A tryptophan on a strand, beside helices bearing both charged and nonpolar side chains, was the most distinctive residue of this site on a bacterial ABM domain-containing protein.

Target sequence: MSVLTIIARLKAKPGHEADLERELSALLAPTRAEKGCIQYDMHRSHQDPGLFYFYENWESRELWNDHMKTPHITGFGAKQGDLAESWELFEGEKVG

Starting antibody Fv: VH: EVTLKESGPALVKPTQTLTLTCTFSGFSESLSEMSAGWIRQPPGKALEWLANIQYRDRKYYNPSLKNRLTISKDTSKNQVVLTMTNMDPVDTATYYCARVDFQFFEVWGQGTMVTVSS VL: DIQMTQSPSSLSASVGDRVTITCLASEDISVHLAWYQQKPGKAPKLLIYAVAVLPSGVPSRFSGSGSGTDYTLTISSLQPEDFATYYCQQARKLPLTFGGGTKVEIK

Co-folded model of the target and the binder:
């Protein structure tokens, strides 16, 4: 089974930067406790304080799919439309 | 398990106001922490988004229907309510409520058919 | 508004066939694409979101791919219970919009 790498990008709506950072930060501990979570690291852009990246590694796609249905993720998903202007995913594998 | 159920009149006369209620059950979270939406489907046609209400009561409406729609939450009853004014026979459709996550419709109600005729 | 164009509008296939449905967006929608399955007389069911993510309980024979404006739903081995109409939906911009649907019939 190859490790799945996820890079998630989230951009806050203007005026919601602190709220978005707080809500995303709340995902760290429960996600890191999930089965299959190898790495789950949140980053804030130096150029844009409302821009955040997650660097994630998961034991399998199946376990990442389980992650996406957890209460902490679906709870954020209900809030995302008020807090984030956009979000994007890269899904891949390490090659170097 | 999360379930949603629509309720409201099956028949509405033209020009009347339609009120639809979506009742949520099986949630471990408060309705105040959830986002919900309404979608309709005329017989034999595609789905059309109507409105969303977000967890902090922010409301989004389909602009083609914005002046006719009002969406609200009643957290004491675990309900989301849609009103649609000035109903017309072209509004005949099955109306669905759904839980909204990431602006996708994750859990749907069974739907309620609303016929608009004189 | 972002228009979503599905093709084909209908298709017939045999059990075990590989089935491919396409969805074209009128502008770049990135990862903001979902697929829904709707059986006759039933509500739609979320099948895939964020292009390729399968919710709990969705069989692995379903997969999604695409980027930009071109998106594909694939059923790797069609089963009798997969007889349904499939809809794509974009979530990049309001209003949220759906494709016209693709009806899949089992021969």

All structures and binding effects here were computed, and none was measured in an experiment. Numbering runs sequentially along each chain. Antibody residues carry VH or VL, and unlabelled residues belong to the target.

The first mutant changed Q to G at position 54 of VH, in CDR-H2, and predicted affinity rose sharply. The starting antibody could not be placed reliably on the target, whereas VH G54 sat at the edge of D82. Removing the side chain probably let the loop approach this surface. The edit was kept.

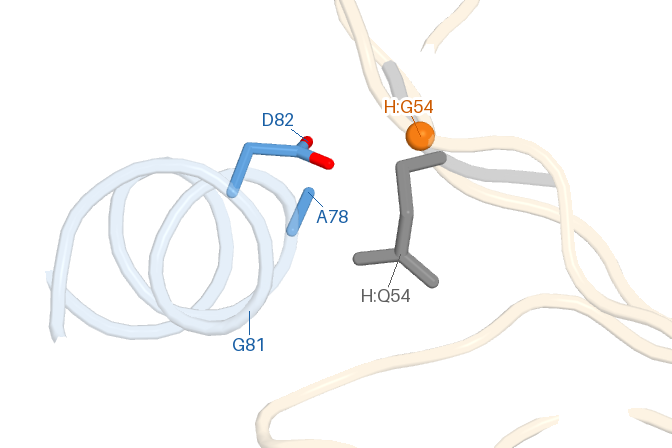
Q to G at VH position 54 near A78, G81 and D82, with the old side chain gray, the new one orange and target residues blue. Only one of the repeated predictions is pictured each time, with dashes for its possible hydrogen bonds; the text follows the consensus of the predictions, so the two can differ.

H to L at position 32 of VL, in CDR-L1, made the antibody far less likely to bind, by the model. Both side chains lay against W87, but only histidine could hydrogen-bond to its backbone. The salt bridge from VH E33 to K79 and the contact of VL V31 with W87 also disappeared, suggesting that histidine helped position the wider interface. VL H32 stayed.

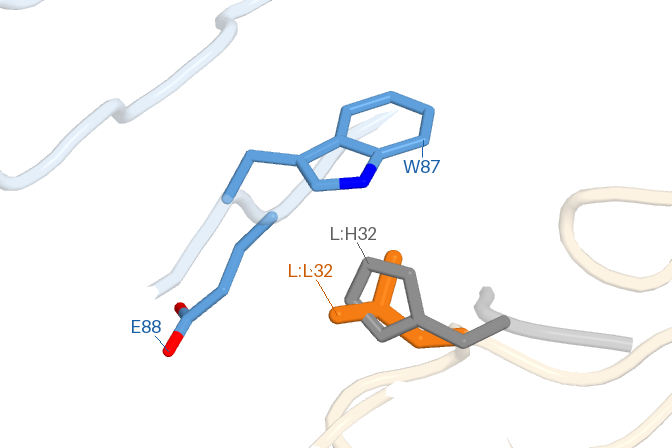
H to L at VL position 32, with W87 and E88.

D to V at position 101 of VH, in CDR-H3, was predicted to stabilize the complex. Aspartate had rested on G77, and valine reached T74 as well. This uncharged patch of helix probably suited a small nonpolar group better than a carboxylate, which is costly to take out of water. Valine was carried forward.

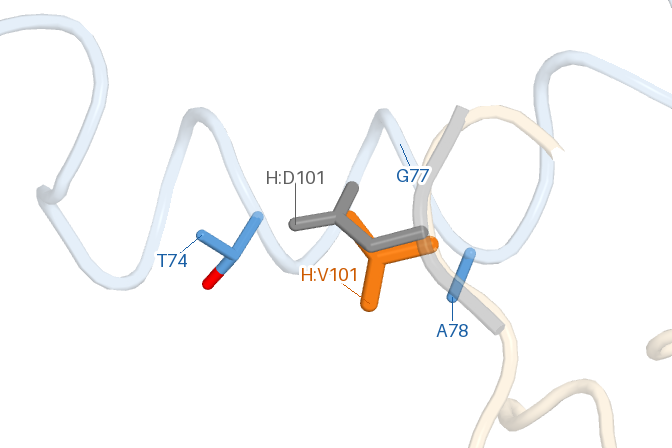
D to V at VH position 101, with T74, G77 and A78.

The next mutant paired R to G at position 58 of VH with A to T at position 52 of VL, and predicted affinity rose. In CDR-H2, arginine had hydrogen-bonded to H16 and leaned on D82. Glycine bonded to D82 through its backbone, as VH R56 now did too, while VH Y60 bonded to K13. In CDR-L2, threonine brushed R61 and N65. The shares of the two edits could not be separated, and both were kept.

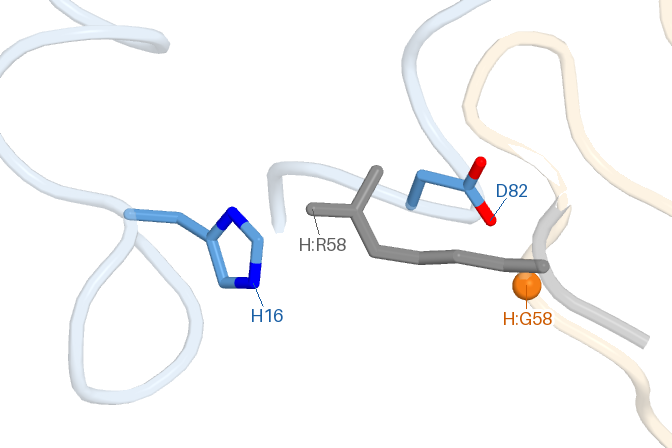
R to G at VH position 58, with H16 and D82.

P to Q at position 55 of VL, in CDR-L2, left predicted affinity about level. Proline's faint contact with K69 vanished, while VL V53 came to rest on that lysine, perhaps an even exchange. The edit was set aside.

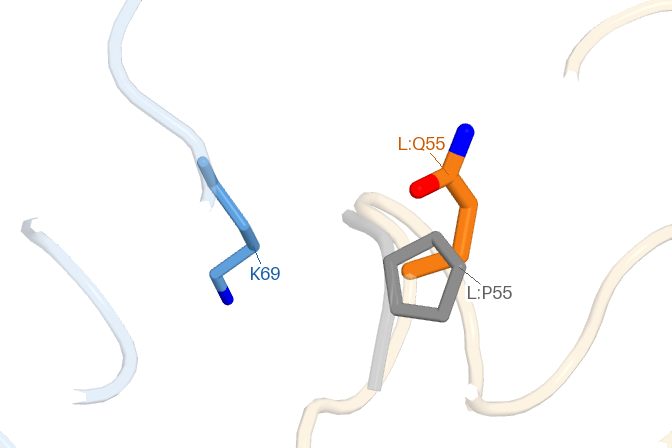
P to Q at VL position 55, with K69.

Two VH edits, Y to V at position 55 and R to G at position 99, made little predicted difference and were not kept. Tyrosine had covered K79, D82 and L83. Valine met A78 and K79 and preserved the backbone hydrogen bond to D82, while VH R56 gained a salt bridge to E23. Neither residue at VH position 99 engaged the target steadily.

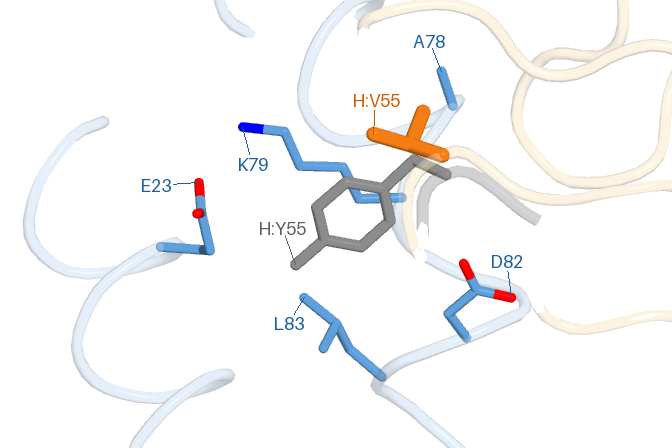
Y to V at VH position 55, with E23, A78, K79, D82 and L83.

With M to L at position 34 of VH, in CDR-H1, the antibody was about as likely to bind, by the model. Methionine had only grazed A78 and leucine made no lasting contact, so there seemed little to lose. Methionine remained.

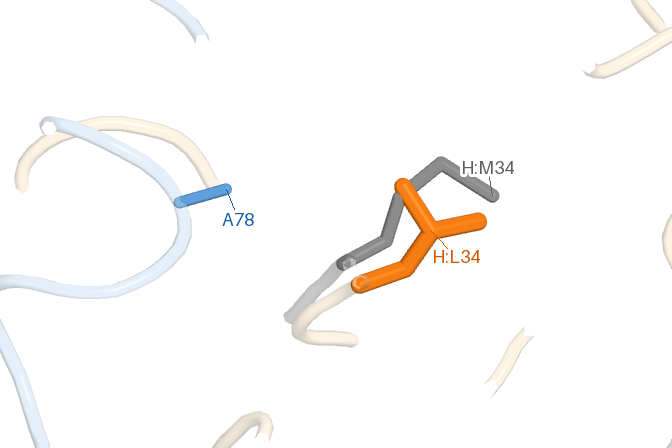
M to L at VH position 34, with A78.

Three VL edits, T to N at position 52, V to S at position 53 and R to K at position 92, left predicted affinity essentially unchanged. Asparagine, like threonine, stayed peripheral, and serine exchanged valine's contact with M68 for light touches on W64 and N65. In CDR-L3, lysine preserved the positive charge and the salt bridge to E88. None was adopted.

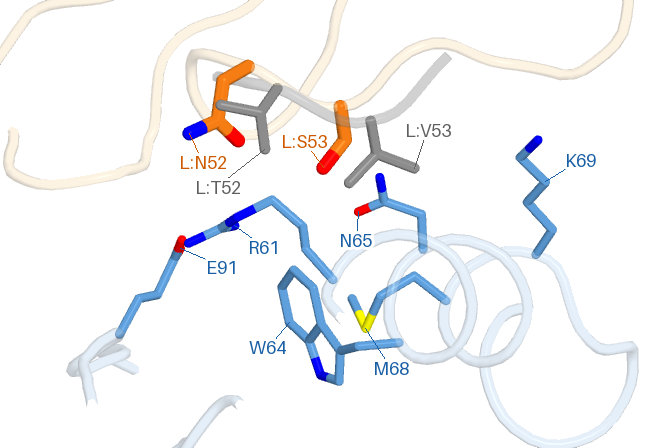
V to S at VL position 53 and T to N at VL position 52, with R61, W64, N65, M68 and E91.

E to F at position 33 and F to V at position 102 of VH, together with H to L at position 32 of VL, were predicted to destabilize the complex greatly. The first removed the salt bridge to K79. The second preserved contact with G77 and W87 but gave up I73, F76 and Q80, which the aromatic ring had reached. The third again broke the bond to the W87 backbone. That VL edit had been very costly alone, so the cost of the VH edits remained unknown. All were dropped.

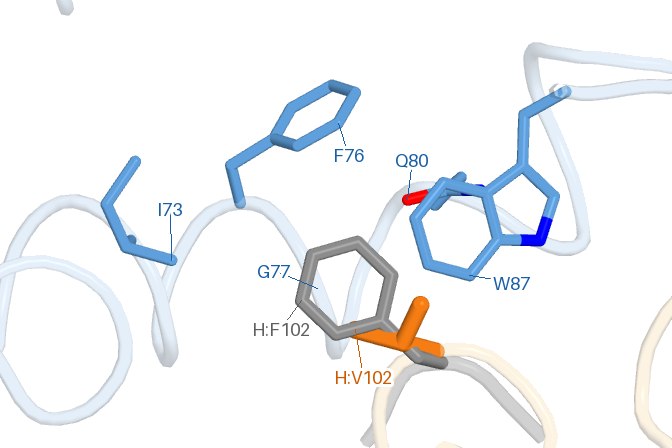
F to V at VH position 102, with I73, F76, G77, Q80 and W87.

Combining M to L at position 34 of VH with V to I at positions 31 and 53 of VL hardly moved predicted affinity. VH L34 skimmed A78 and VL I31 lay on W87 and L89, like their predecessors. VL I53 extended from M68 to W64 and N65 without evident benefit. The best design so far stood.

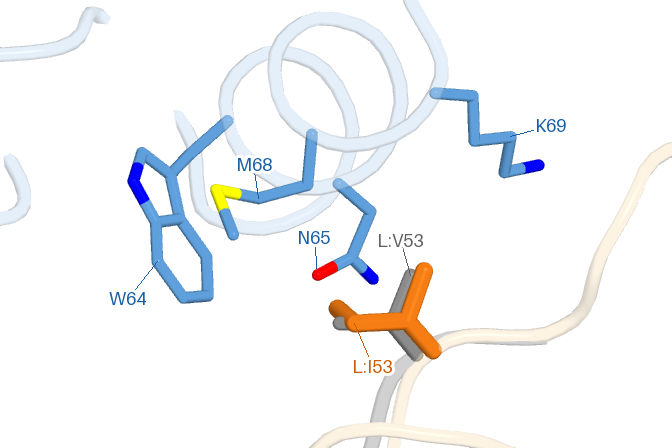
V to I at VL position 53, with W64, N65, M68 and K69.

Y to D at position 55 of VH and S to E at position 56 of VL were predicted to leave the complex about as stable. Aspartate retained the K79 contact and the backbone bond to D82, but lost L83 and put a second negative charge beside D82. Glutamate turned a faint contact with K69 into a salt bridge, and VH R56 paired with E23. Gains and losses may have cancelled, and neither edit was kept.

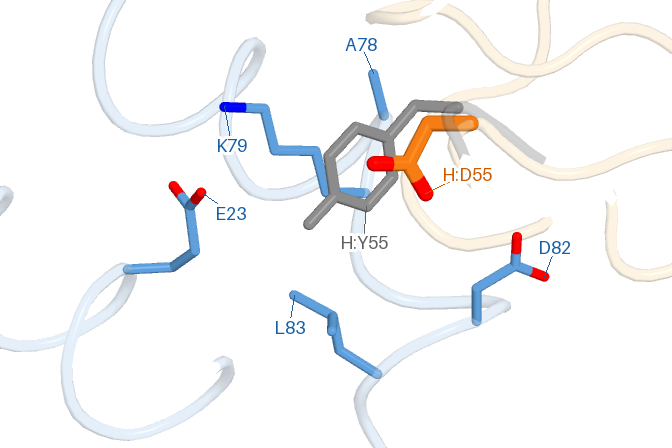
Y to D at VH position 55, with E23, K79, D82 and L83.

E to L at position 106 of VH, with Y to I at position 49 and P to G at position 55 of VL, made binding more likely, by the model. The CDR-H3 leucine just reached T74, where glutamate had made no lasting contact. The framework isoleucine gave up tyrosine's hydrogen bond to the M68 backbone, and glycine brushed K69 as proline had. These contacts did not explain the gain. All three edits were carried forward.

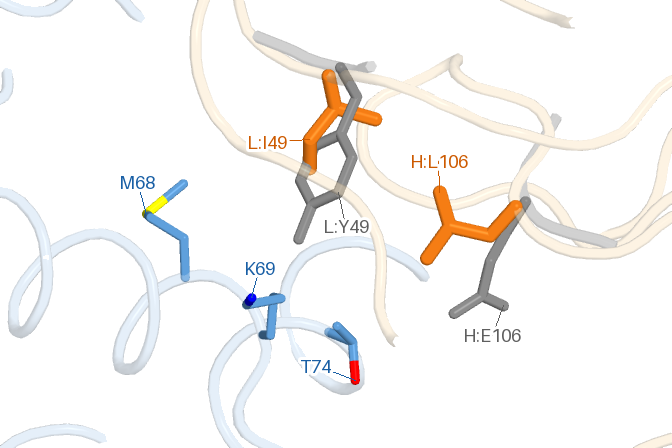
Y to I at VL position 49 and E to L at VH position 106, with M68, K69 and T74.

After V to Y at position 100 of VH, in CDR-H3, predicted affinity fell. Valine had lightly touched G77 and A78, and tyrosine grazed only A78. VH S35 gained a hydrogen bond to the A78 backbone, while VH R56 no longer lay against D19. The bulky ring may have shifted neighbouring loops, and valine was retained.

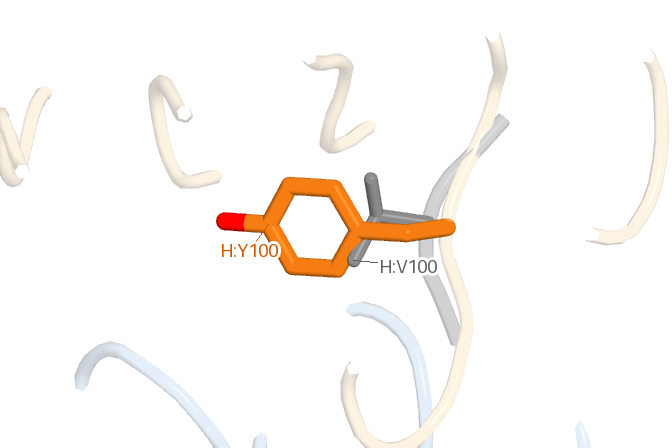
V to Y at VH position 100, with no target residue near enough to be drawn.

R to V at position 99 of VH had no clear effect on predicted affinity. Arginine, at the base of CDR-H3, had by now made marginal contact with T74, and valine made none that lasted. The charge appeared to matter little, and the edit was not taken up.

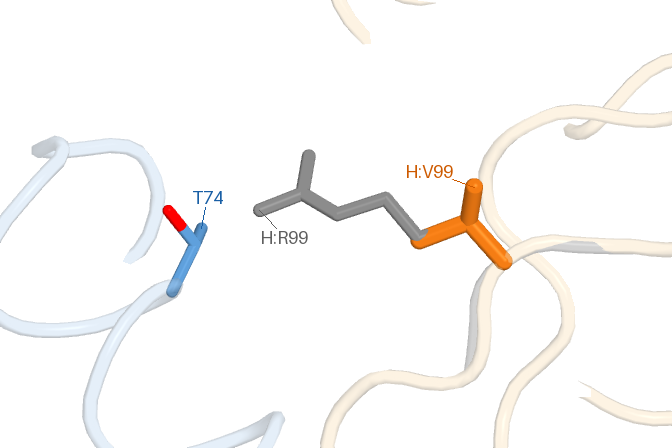
R to V at VH position 99, with T74.

G to E at position 54 of VH was predicted to destabilize the complex. Glutamate hydrogen-bonded to the backbone of G81 and D82 but brought its charge close to acidic D82. Next door, VH Y55 lost its snug fit against D82 and L83. Together with the starting glutamine, this suggested that a long side chain crowded the loop, whether charged or not. Glycine stayed.

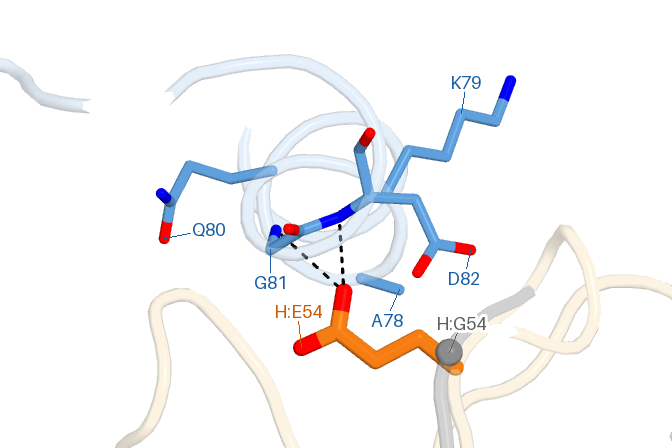
G to E at VH position 54, with the stretch from A78 to D82.

G to R at position 58 and V to D at position 101 of VH, plus R to K at position 92 of VL, lowered predicted affinity. Arginine sat near positively charged K13, and the backbone bonds from VH positions 56 and 58 to D82 were lost. Aspartate held T74 and G77 and bonded to the A78 backbone, while lysine scarcely reached E88. The VH edits undid earlier accepted ones and were the likelier causes, though none was isolated here. All were discarded.

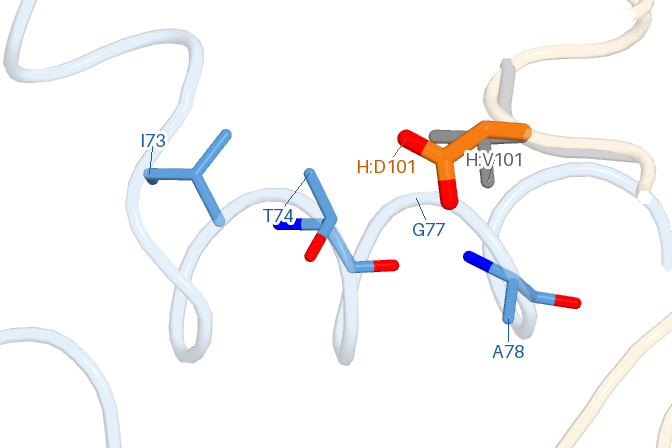
V to D at VH position 101, with I73, T74, G77 and A78.

V to I at position 31 of VL, in CDR-L1, left the antibody about as likely to bind, by the model. Isoleucine added E88 to valine's contacts with W87 and L89, but the smaller side chain apparently sufficed and was retained.

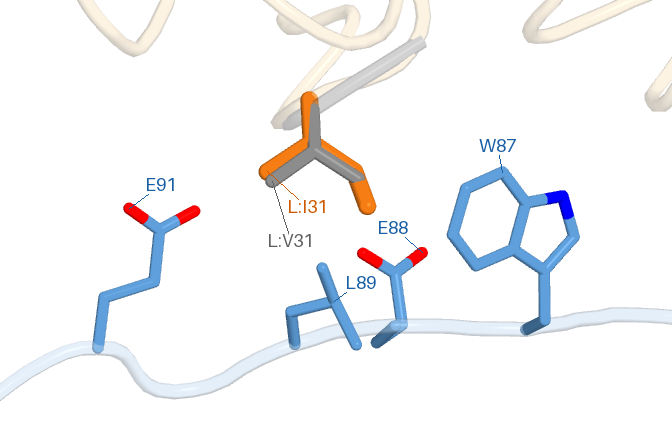
V to I at VL position 31, with W87, E88, L89 and E91.

The best design overall carried VH G54, G58, V101 and L106 with VL I49, T52 and G55, and its predicted affinity was far above that of the start.

Final sequences: VH: EVTLKESGPALVKPTQTLTLTCTFSGFSESLSEMSAGWIRQPPGKALEWLANIGYRDGKYYNPSLKNRLTISKDTSKNQVVLTMTNMDPVDTATYYCARVVFQFFLVWGQGTMVTVSS VL: DIQMTQSPSSLSASVGDRVTITCLASEDISVHLAWYQQKPGKAPKLLIIAVTVLGSGVPSRFSGSGSGTDYTLTISSLQPEDFATYYCQQARKLPLTFGGGTKVEIK

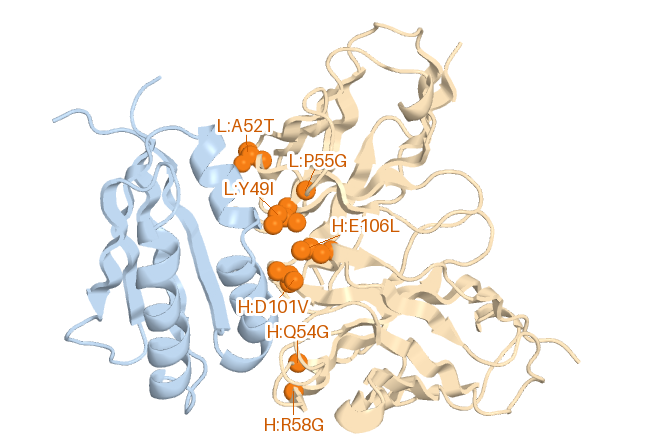
The whole final complex, with the target pale blue, the antibody pale orange and side chains that differ from the start as orange spheres.

The predictions favored a CDR-H2 that fitted closely around D82, with glycine at VH position 54, probably also at 58, and hydrogen bonds from the loop's backbone and VH Y60. Over T74 and G77 they preferred a small nonpolar side chain at VH position 101. Beside it, aromatic VH F102 spanned the helix and W87, although its contribution was never isolated. At W87 they favored VL H32, able both to pack and to hydrogen-bond, with a branched nonpolar neighbour at VL position 31. Opposite charges completed the modelled interface: VH E33 with K79, VH R56 with D19 and VL R92 with E88. The choices to avoid, by the model, were a long side chain at VH position 54, a bulky ring at VH position 100, aspartate at VH position 101 and leucine in place of VL H32.